The target is a nitroreductase family deazaflavin-dependent oxidoreductase from Actinomycetes.

Target sequence: MNRVEHTGHMRNTQRPSPPTGVKRRLLRAPVTLYRWHLGGLLGHRFLLLEHVGRRSGKTRQVVLEVVDHDDASDSWVVAAGYGTASDWYRNLTAHPRARVQVGRRRSEVEADFLGTEEGGDLMAYYGSVHPRIGVRLCKSMGFDVDGTPEDFREAGRHIHFVRLRPVRA

Starting nanobody, numbered sequentially along its chain: QVQLQESGGGLVQAGGSLRLSCVASGRTDSINWMVWFRQAPGKERKFVAAINAGTIIYAESVKGRFTISRDNAKNTVHLQMNSLKPEDTAVYYCHSGRLFSRPSYWGKGTQVTVSS

Folding the sequences together gives this model.
């Protein structure tokens, strides 16, 4: 059987269910996962996000994993590993202008926050077009999916995606 | 390498219908997915519908009202939009290629305006 889900009391075989809290990893997606399983994303690693603290007004820095990068538009997609509890996510909500640095290259960006329905729609589409990458992405965020568009959609509703678009584009 | 051209936009009353078309030209032999996105004023560009040889995917907000179809002989994708609402007002873009990486091909867009 090549498609065996974990059979603890939380198996998702017949009906979609939210992943359990214990299966949701709040730390970080493994860099090795991106290198081995994300195909055209080889070479995308981490970005430094420089943003404004919502209460202090001071410059804050955080290192985030890049989920995807569009060279033509020079935009990055990141996901909040701690969801809306992430300070950087809340800071960008209040002040969506920020600066990103990848390697030596710096860019001014504006944050686009994907809503729950949009995250679901995006994941349904993205996971169906890139099924191996989609399954790995969901798993790195703590969600086991069966590879159907409907299951990708449910996982995507729980993933908080942010698109960082260059402001001079 | 791929050029996309949308057409069929316009002004329509709520409850009405429009049919959008997107014609692909250039190196179309590499096209697998054809996708519609839309962008309302002041909003980000959002997914509407996608089609390949075996799969059709709709955004939840348009499911049951919009129908995507593809004419491979003409390298054309269509979006039949029924039961239009004012919130469907947007510039509609045709997309092919990868969503967040290259290659990524976009059309120039076609305006759809739905009046109440």
């Amino acid at each position: 059987m090549n498609r065996v889900e974990h059979t603890g009391h939380m198996r998702n075989t017949q009906r979609p269910s939210p992943p359990t809290g214990v299966k949701r990893r709040l730390l970080r997606a493994p860099v090795t996962l991106y290198r081995w399983h994300l195909g055209g994303l080889l070479g995308h690693r981490f970005l430094l996000l420089e943003h404004v603290g919502r209460r202090s007004g001071k410059t804050r820095q955080v290192v985030l994993e890049v989920v995807d990068h569009d060279d033509a538009s020079d935009s990055w997609v990141v996901a909040a590993g701690y969801g809306t509890a992430s300070d950087w996510y809340r800071n960008l909500t209040a002040h969506p202008r920020a600066r990103v640095q990848v390697g030596r290259r710096r860019s001014e960006v504006e944050a686009d926050f994907l809503g729950t329905e949009e995250g679901g729609d995006l994941m349904a589409y993205y996971g169906s077009v890139h099924p191996r990458i989609g399954v790995r992405l969901c798993k790195s965020m703590g969600f086991d999916v069966d590879g159907t568009p409907e299951d990708f959609r449910e996982a995507g509703r729980h993933i908080h995606f942010v698109r960082l678009r260059p402001v001079r584009a | 390498q791929v050029q996309l051209q949308e057409s069929g936009g316009g002004l329509v009353q709520a409850g009405g219908s429009l049919r959008l078309s997107c014609v692909a030209s250039g190196r179309t032999d590499s096209i697998n997915w054809m996708v519609w996105f839309r962008q309302a004023p002041g909003k980000e560009r959002k997914f509407v519908a996608a089609i390949n040889a075996g799969t059709i995917i709709y955004a939840e907000s348009v499911k049951g009202r919009f129908t995507i179809s593809r004419d491979n002989a003409k390298n054309t994708v269509h979006l039949q939009m029924n039961s239009l609402k004012p919130e469907d007002t947007a510039v509609y873009y045709c997309h092919s290629g990868r969503l967040f990486s290259r290659p990524s091909y976009w059309g120039k867009g076609t305006q759809v305006t739905v009046s109440s």

All structures and binding effects here are computed rather than measured, and may be mistaken.

Our model suggests that V35M, in CDR1, enhances recognition of the target. Valine rests against target Tyr125, whereas the longer methionine only grazes target Val129. Binder Phe37 takes over from Ala50 against Tyr125, and binder Leu99 gains contact with Val129, so the benefit may come from the neighbors settling differently. This design becomes the baseline.

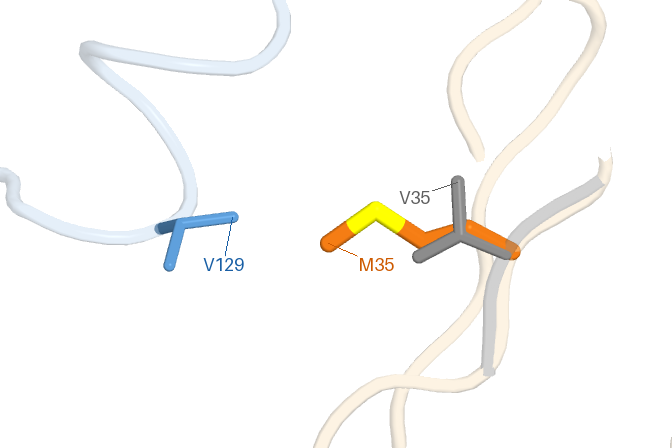
V35M near target Val129, with the old binder laid onto the new pose, the old side chain gray, the new one orange and the target blue. Only one of the repeated predictions is pictured each time, with dashes for its possible hydrogen bonds; some don't hold up in repeat predictions, and the text doesn't count them.

Against that baseline, F100Q in CDR3 raises predicted affinity. Phenylalanine lies against target Val66, Val67, Asp68 and Tyr126, while glutamine just brushes target Arg45 and His130. Binder Met35 also settles onto target Val129. A polar amide may suit this partly charged patch better than an aromatic ring, despite making less contact. We keep the change.

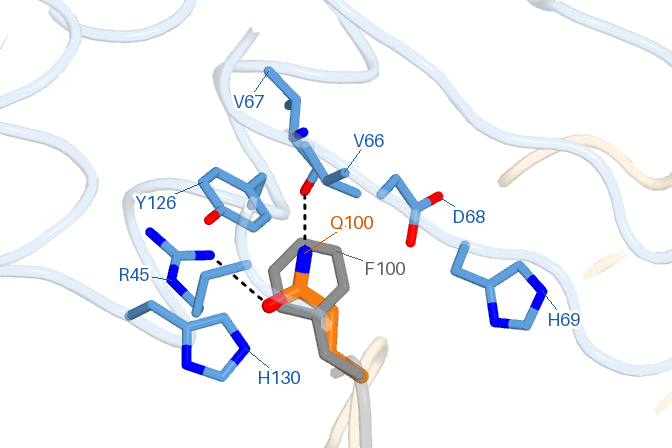
F100Q with target Arg45, Val66 to His69, Tyr126 and His130.

I57V, applied to CDR2, yields a binder predicted to be about equivalent to the baseline. Valine preserves isoleucine's contacts with target Ala124 and Pro149 and adds Tyr125. Both side chains are branched and nonpolar, which probably makes the exchange easy to tolerate. The baseline retains Ile57.

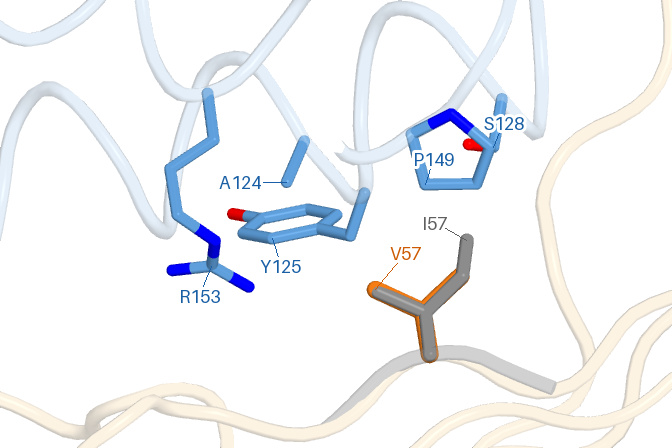
I57V with target Ala124, Tyr125 and Pro149.

What G97L does to modelled binding is weaken it greatly. This CDR3 glycine has no stable contact with the target, and the leucine design cannot be placed reliably. A bulky side chain may crowd the base of the loop, or the backbone may need glycine's flexibility. Gly97 stays.

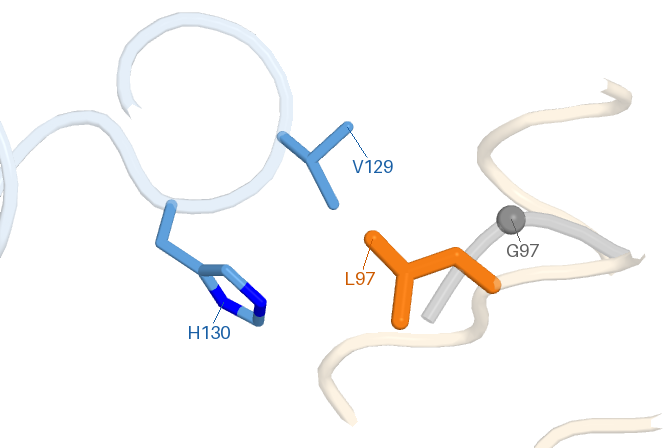
G97L laid onto the earlier design's pose, near target Val129 and His130.

Q100G is likely detrimental to binding, relative to the baseline. Glutamine's light contacts with target Arg45 and His130 give way to equally light ones with Asp68 and His69. These explain little, though glycine may leave CDR3 too mobile. We retain Gln100.

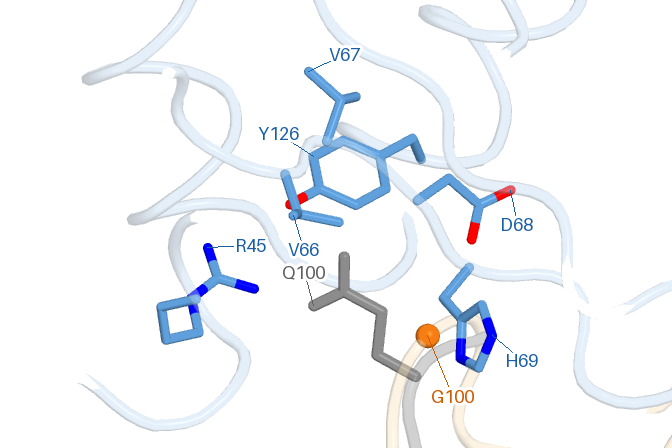
Q100G with target Arg45, Asp68, His69 and nearby residues.

After I57S, predicted binding is sharply reduced. Isoleucine sits against target Ala124 and Pro149, but with serine the model finds no dependable binding arrangement. A small hydroxyl side chain is presumably a poor cover for these nonpolar residues. The change is dropped.

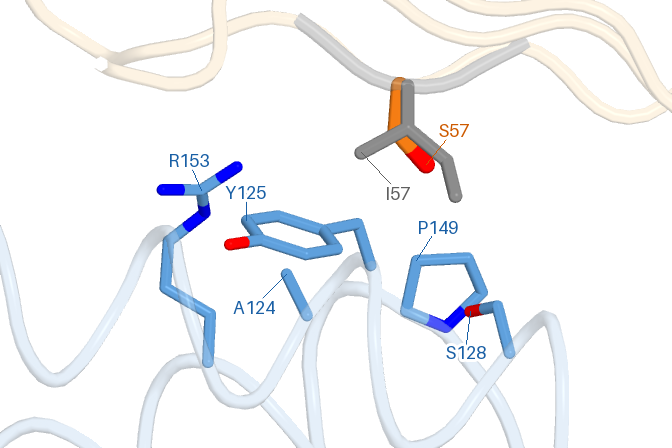
I57S laid onto the earlier design's pose, with target Ala124, Tyr125 and Pro149.

The model suggests that S104N, in CDR3, improves recognition of the target. Serine hydrogen-bonds to target Asp71, whereas asparagine has no lasting target partner. Elsewhere, binder Glu44 gains a hydrogen bond to target Ser75, and binder Gln100 comes to rest on target Tyr126. The benefit therefore seems indirect, perhaps through a shift in how the binder sits. Asn104 joins the baseline.

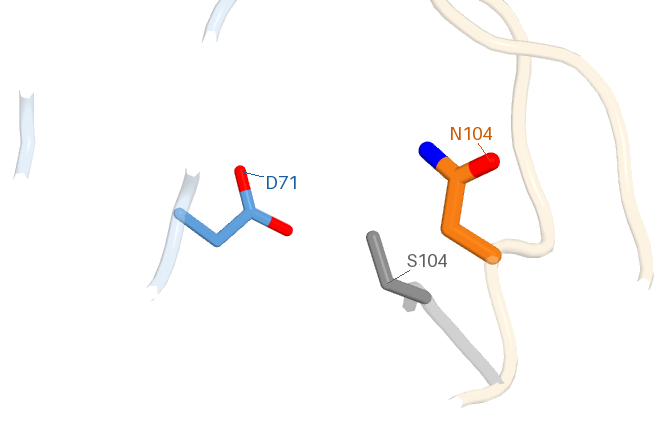
S104N with target Asp71.

Compared with this new baseline, I57N lowers computed affinity substantially. Isoleucine now contacts target Ala124, Tyr125 and Pro149, while the asparagine design has no trustworthy placement. Asparagine is close to isoleucine in size, which points to polarity as a likely problem. We discard it.

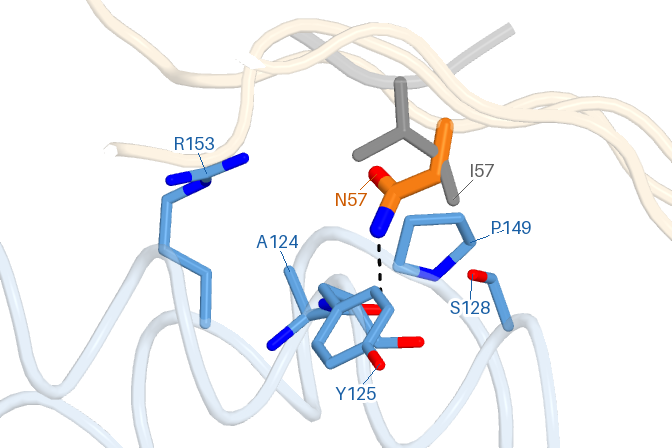
I57N with target Ala124, Tyr125 and Pro149.

S101I, applied to CDR3, is expected to yield a looser binder. Serine skims target His130, and isoleucine finds no consistent partner. Binder Met35 gains contact with target Tyr125, but binder Leu99 loses it. Binder Gln100 also loses its contact with target Tyr126 and its hydrogen bond to the backbone of target Val67. The branched side chain may disturb the surrounding loop, and Ser101 stays.

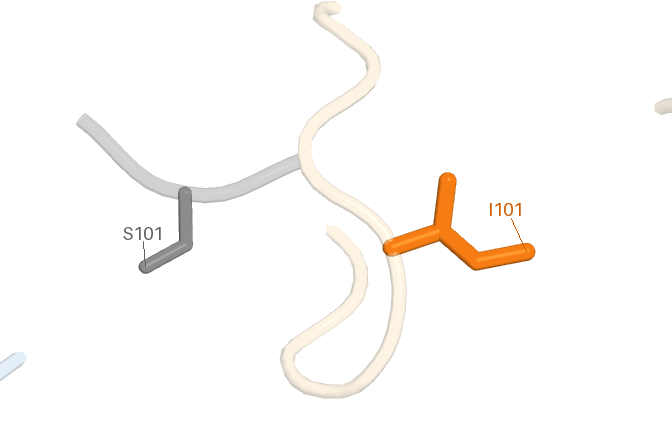
S101I with the old binder laid onto the new pose and no target residue close enough to draw.

The predicted effect of W33L, in CDR1, is to weaken binding severely. Tryptophan lies across target Ser128 and Val129, and with leucine no convincing complex emerges. A smaller aliphatic group probably cannot replace the broad face of the indole ring. We keep Trp33.

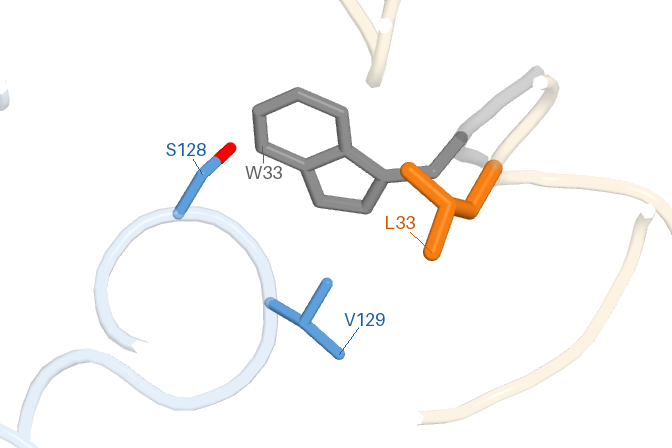
W33L with target Ser128 and Val129.

R98L, in CDR3, is likely about neutral for binding. Arginine leans on target Val129 and His130, while leucine keeps only His130, and binder Gln100 loses contact with target Tyr126. The positive charge thus appears dispensable in this design, perhaps because leucine partly mimics arginine's hydrocarbon stem. With no clear gain, Arg98 remains.

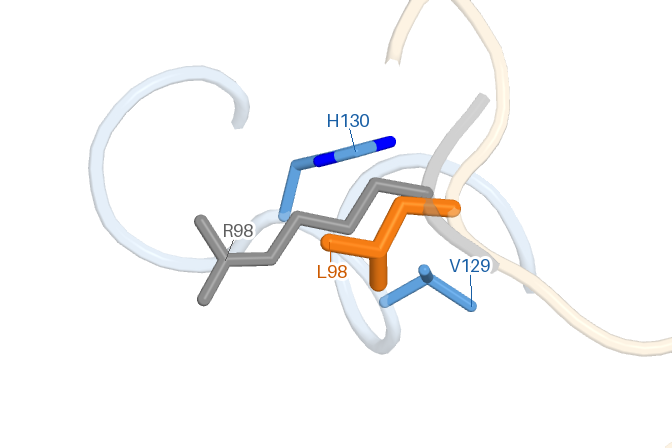
R98L with target Val129 and His130.

Binding after I57Q is much reduced, according to the model. Isoleucine's fit against target Ala124, Tyr125 and Pro149 gives way to a complex too uncertain to interpret. Serine, asparagine and glutamine differ in length but fare alike, suggesting that this patch needs a nonpolar partner. The baseline is unchanged.

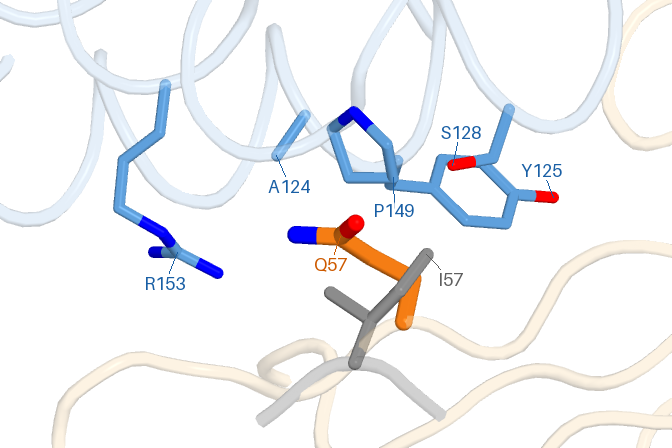
I57Q with target Ala124, Tyr125 and Pro149.

Our model suggests that A59Y, in CDR2, strongly hinders recognition of the target. Alanine makes glancing contact with target Asp121, and the tyrosine design cannot be positioned with confidence. There may simply be no room for a large ring beside this target helix. Ala59 stays.

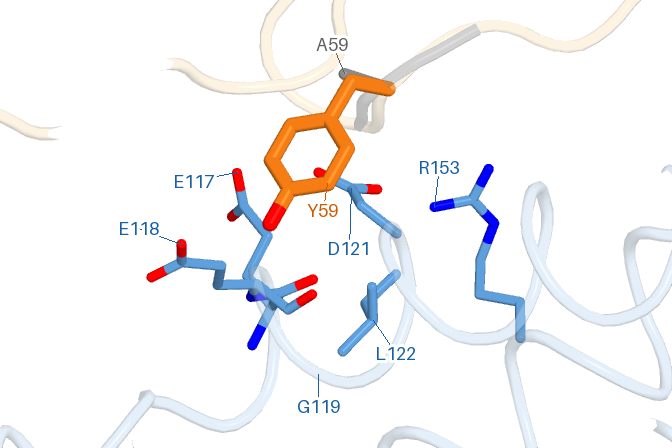
A59Y laid onto the earlier design's pose, with target Glu117, Glu118, Asp121 and Arg153 among the residues drawn.

Tried again on the baseline that now carries Asn104, I57V raises predicted affinity. Both side chains contact target Ala124, Tyr125 and Pro149, so the local contacts do not explain the gain. In CDR3, Arg98 gains a backbone hydrogen bond to target His130 and Leu99 gains contact with target Val129, while Gln100 leaves target Tyr126. Since the same change was neutral earlier, its value appears to depend on the rest of the binder. We carry Val57 forward.

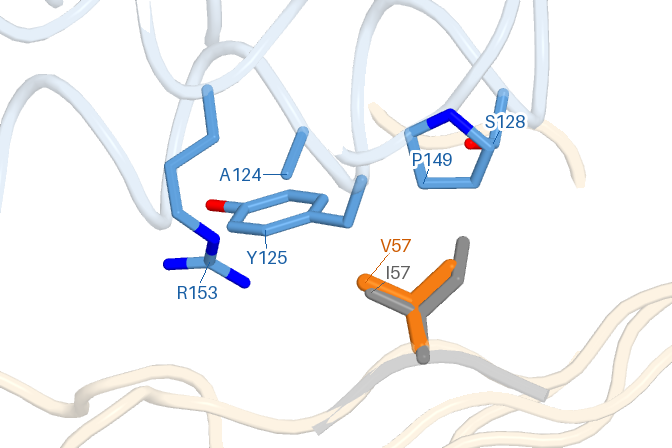
I57V in the Asn104 design, with target Ala124, Tyr125 and Pro149.

P103L, applied to CDR3, yields a far looser binder in the model. Neither proline nor leucine has a persistent target contact. However, binder Arg98 loses its backbone hydrogen bond to target His130, and binder Leu99 loses contact with target Val129. Proline's rigid ring may hold the loop in a shape that presents these residues. We retain Pro103.

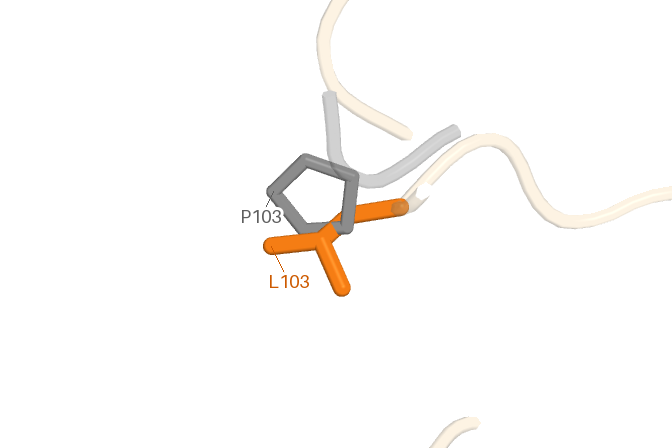
P103L, with no target residue close enough to draw.

The best design overall is V35M+I57V+F100Q+S104N. It is predicted to bind far better than the starting nanobody, and its interface is modelled with confidence.

Final sequence: QVQLQESGGGLVQAGGSLRLSCVASGRTDSINWMMWFRQAPGKERKFVAAINAGTIVYAESVKGRFTISRDNAKNTVHLQMNSLKPEDTAVYYCHSGRLQSRPNYWGKGTQVTVSS

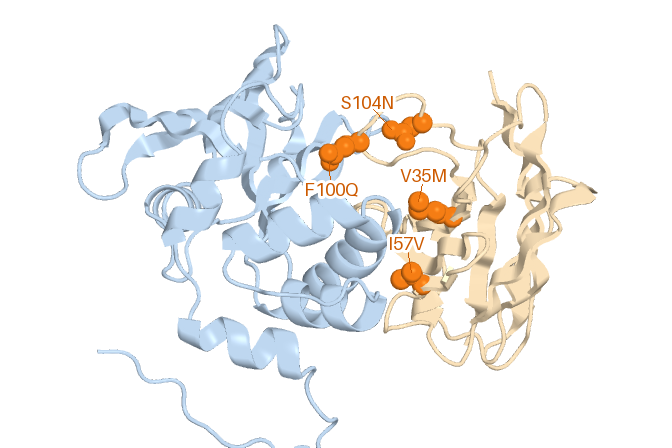
The whole final complex, with the target pale blue, the binder pale orange and side chains that differ from the start as orange spheres.

The predictions favor a binder that covers the target's helical surface from Ala124 to Val129 with aromatic and nonpolar side chains. Binder Phe37, Phe47, Val57 and Leu99 gather around target Tyr125, and binder Trp33 covers target Ser128 and Val129. Binder position 33 favors the large ring over leucine, and position 35 favors methionine over valine. Position 57 favors a branched hydrophobic residue, with valine ahead once Asn104 is present.

Polar contacts surround this core. Binder Glu44, Arg45, Lys46 and Glu60 form modelled salt bridges with target Arg165, Asp70, Glu118 and Arg153, respectively, although no change tests their importance. In CDR3, the predictions favor glutamine at 100, beside target Asp68, and asparagine at 104, while position 98 tolerates leucine in the design where it is tried.

The changes to avoid, by these predictions, are polar side chains at binder position 57, bulky replacements for Gly97, Ala59 or Ser101, glycine at 100, and leucine in place of Pro103. Several of these positions make little or no contact with the target, yet they appear to provide the clearance and loop shape on which the interface depends.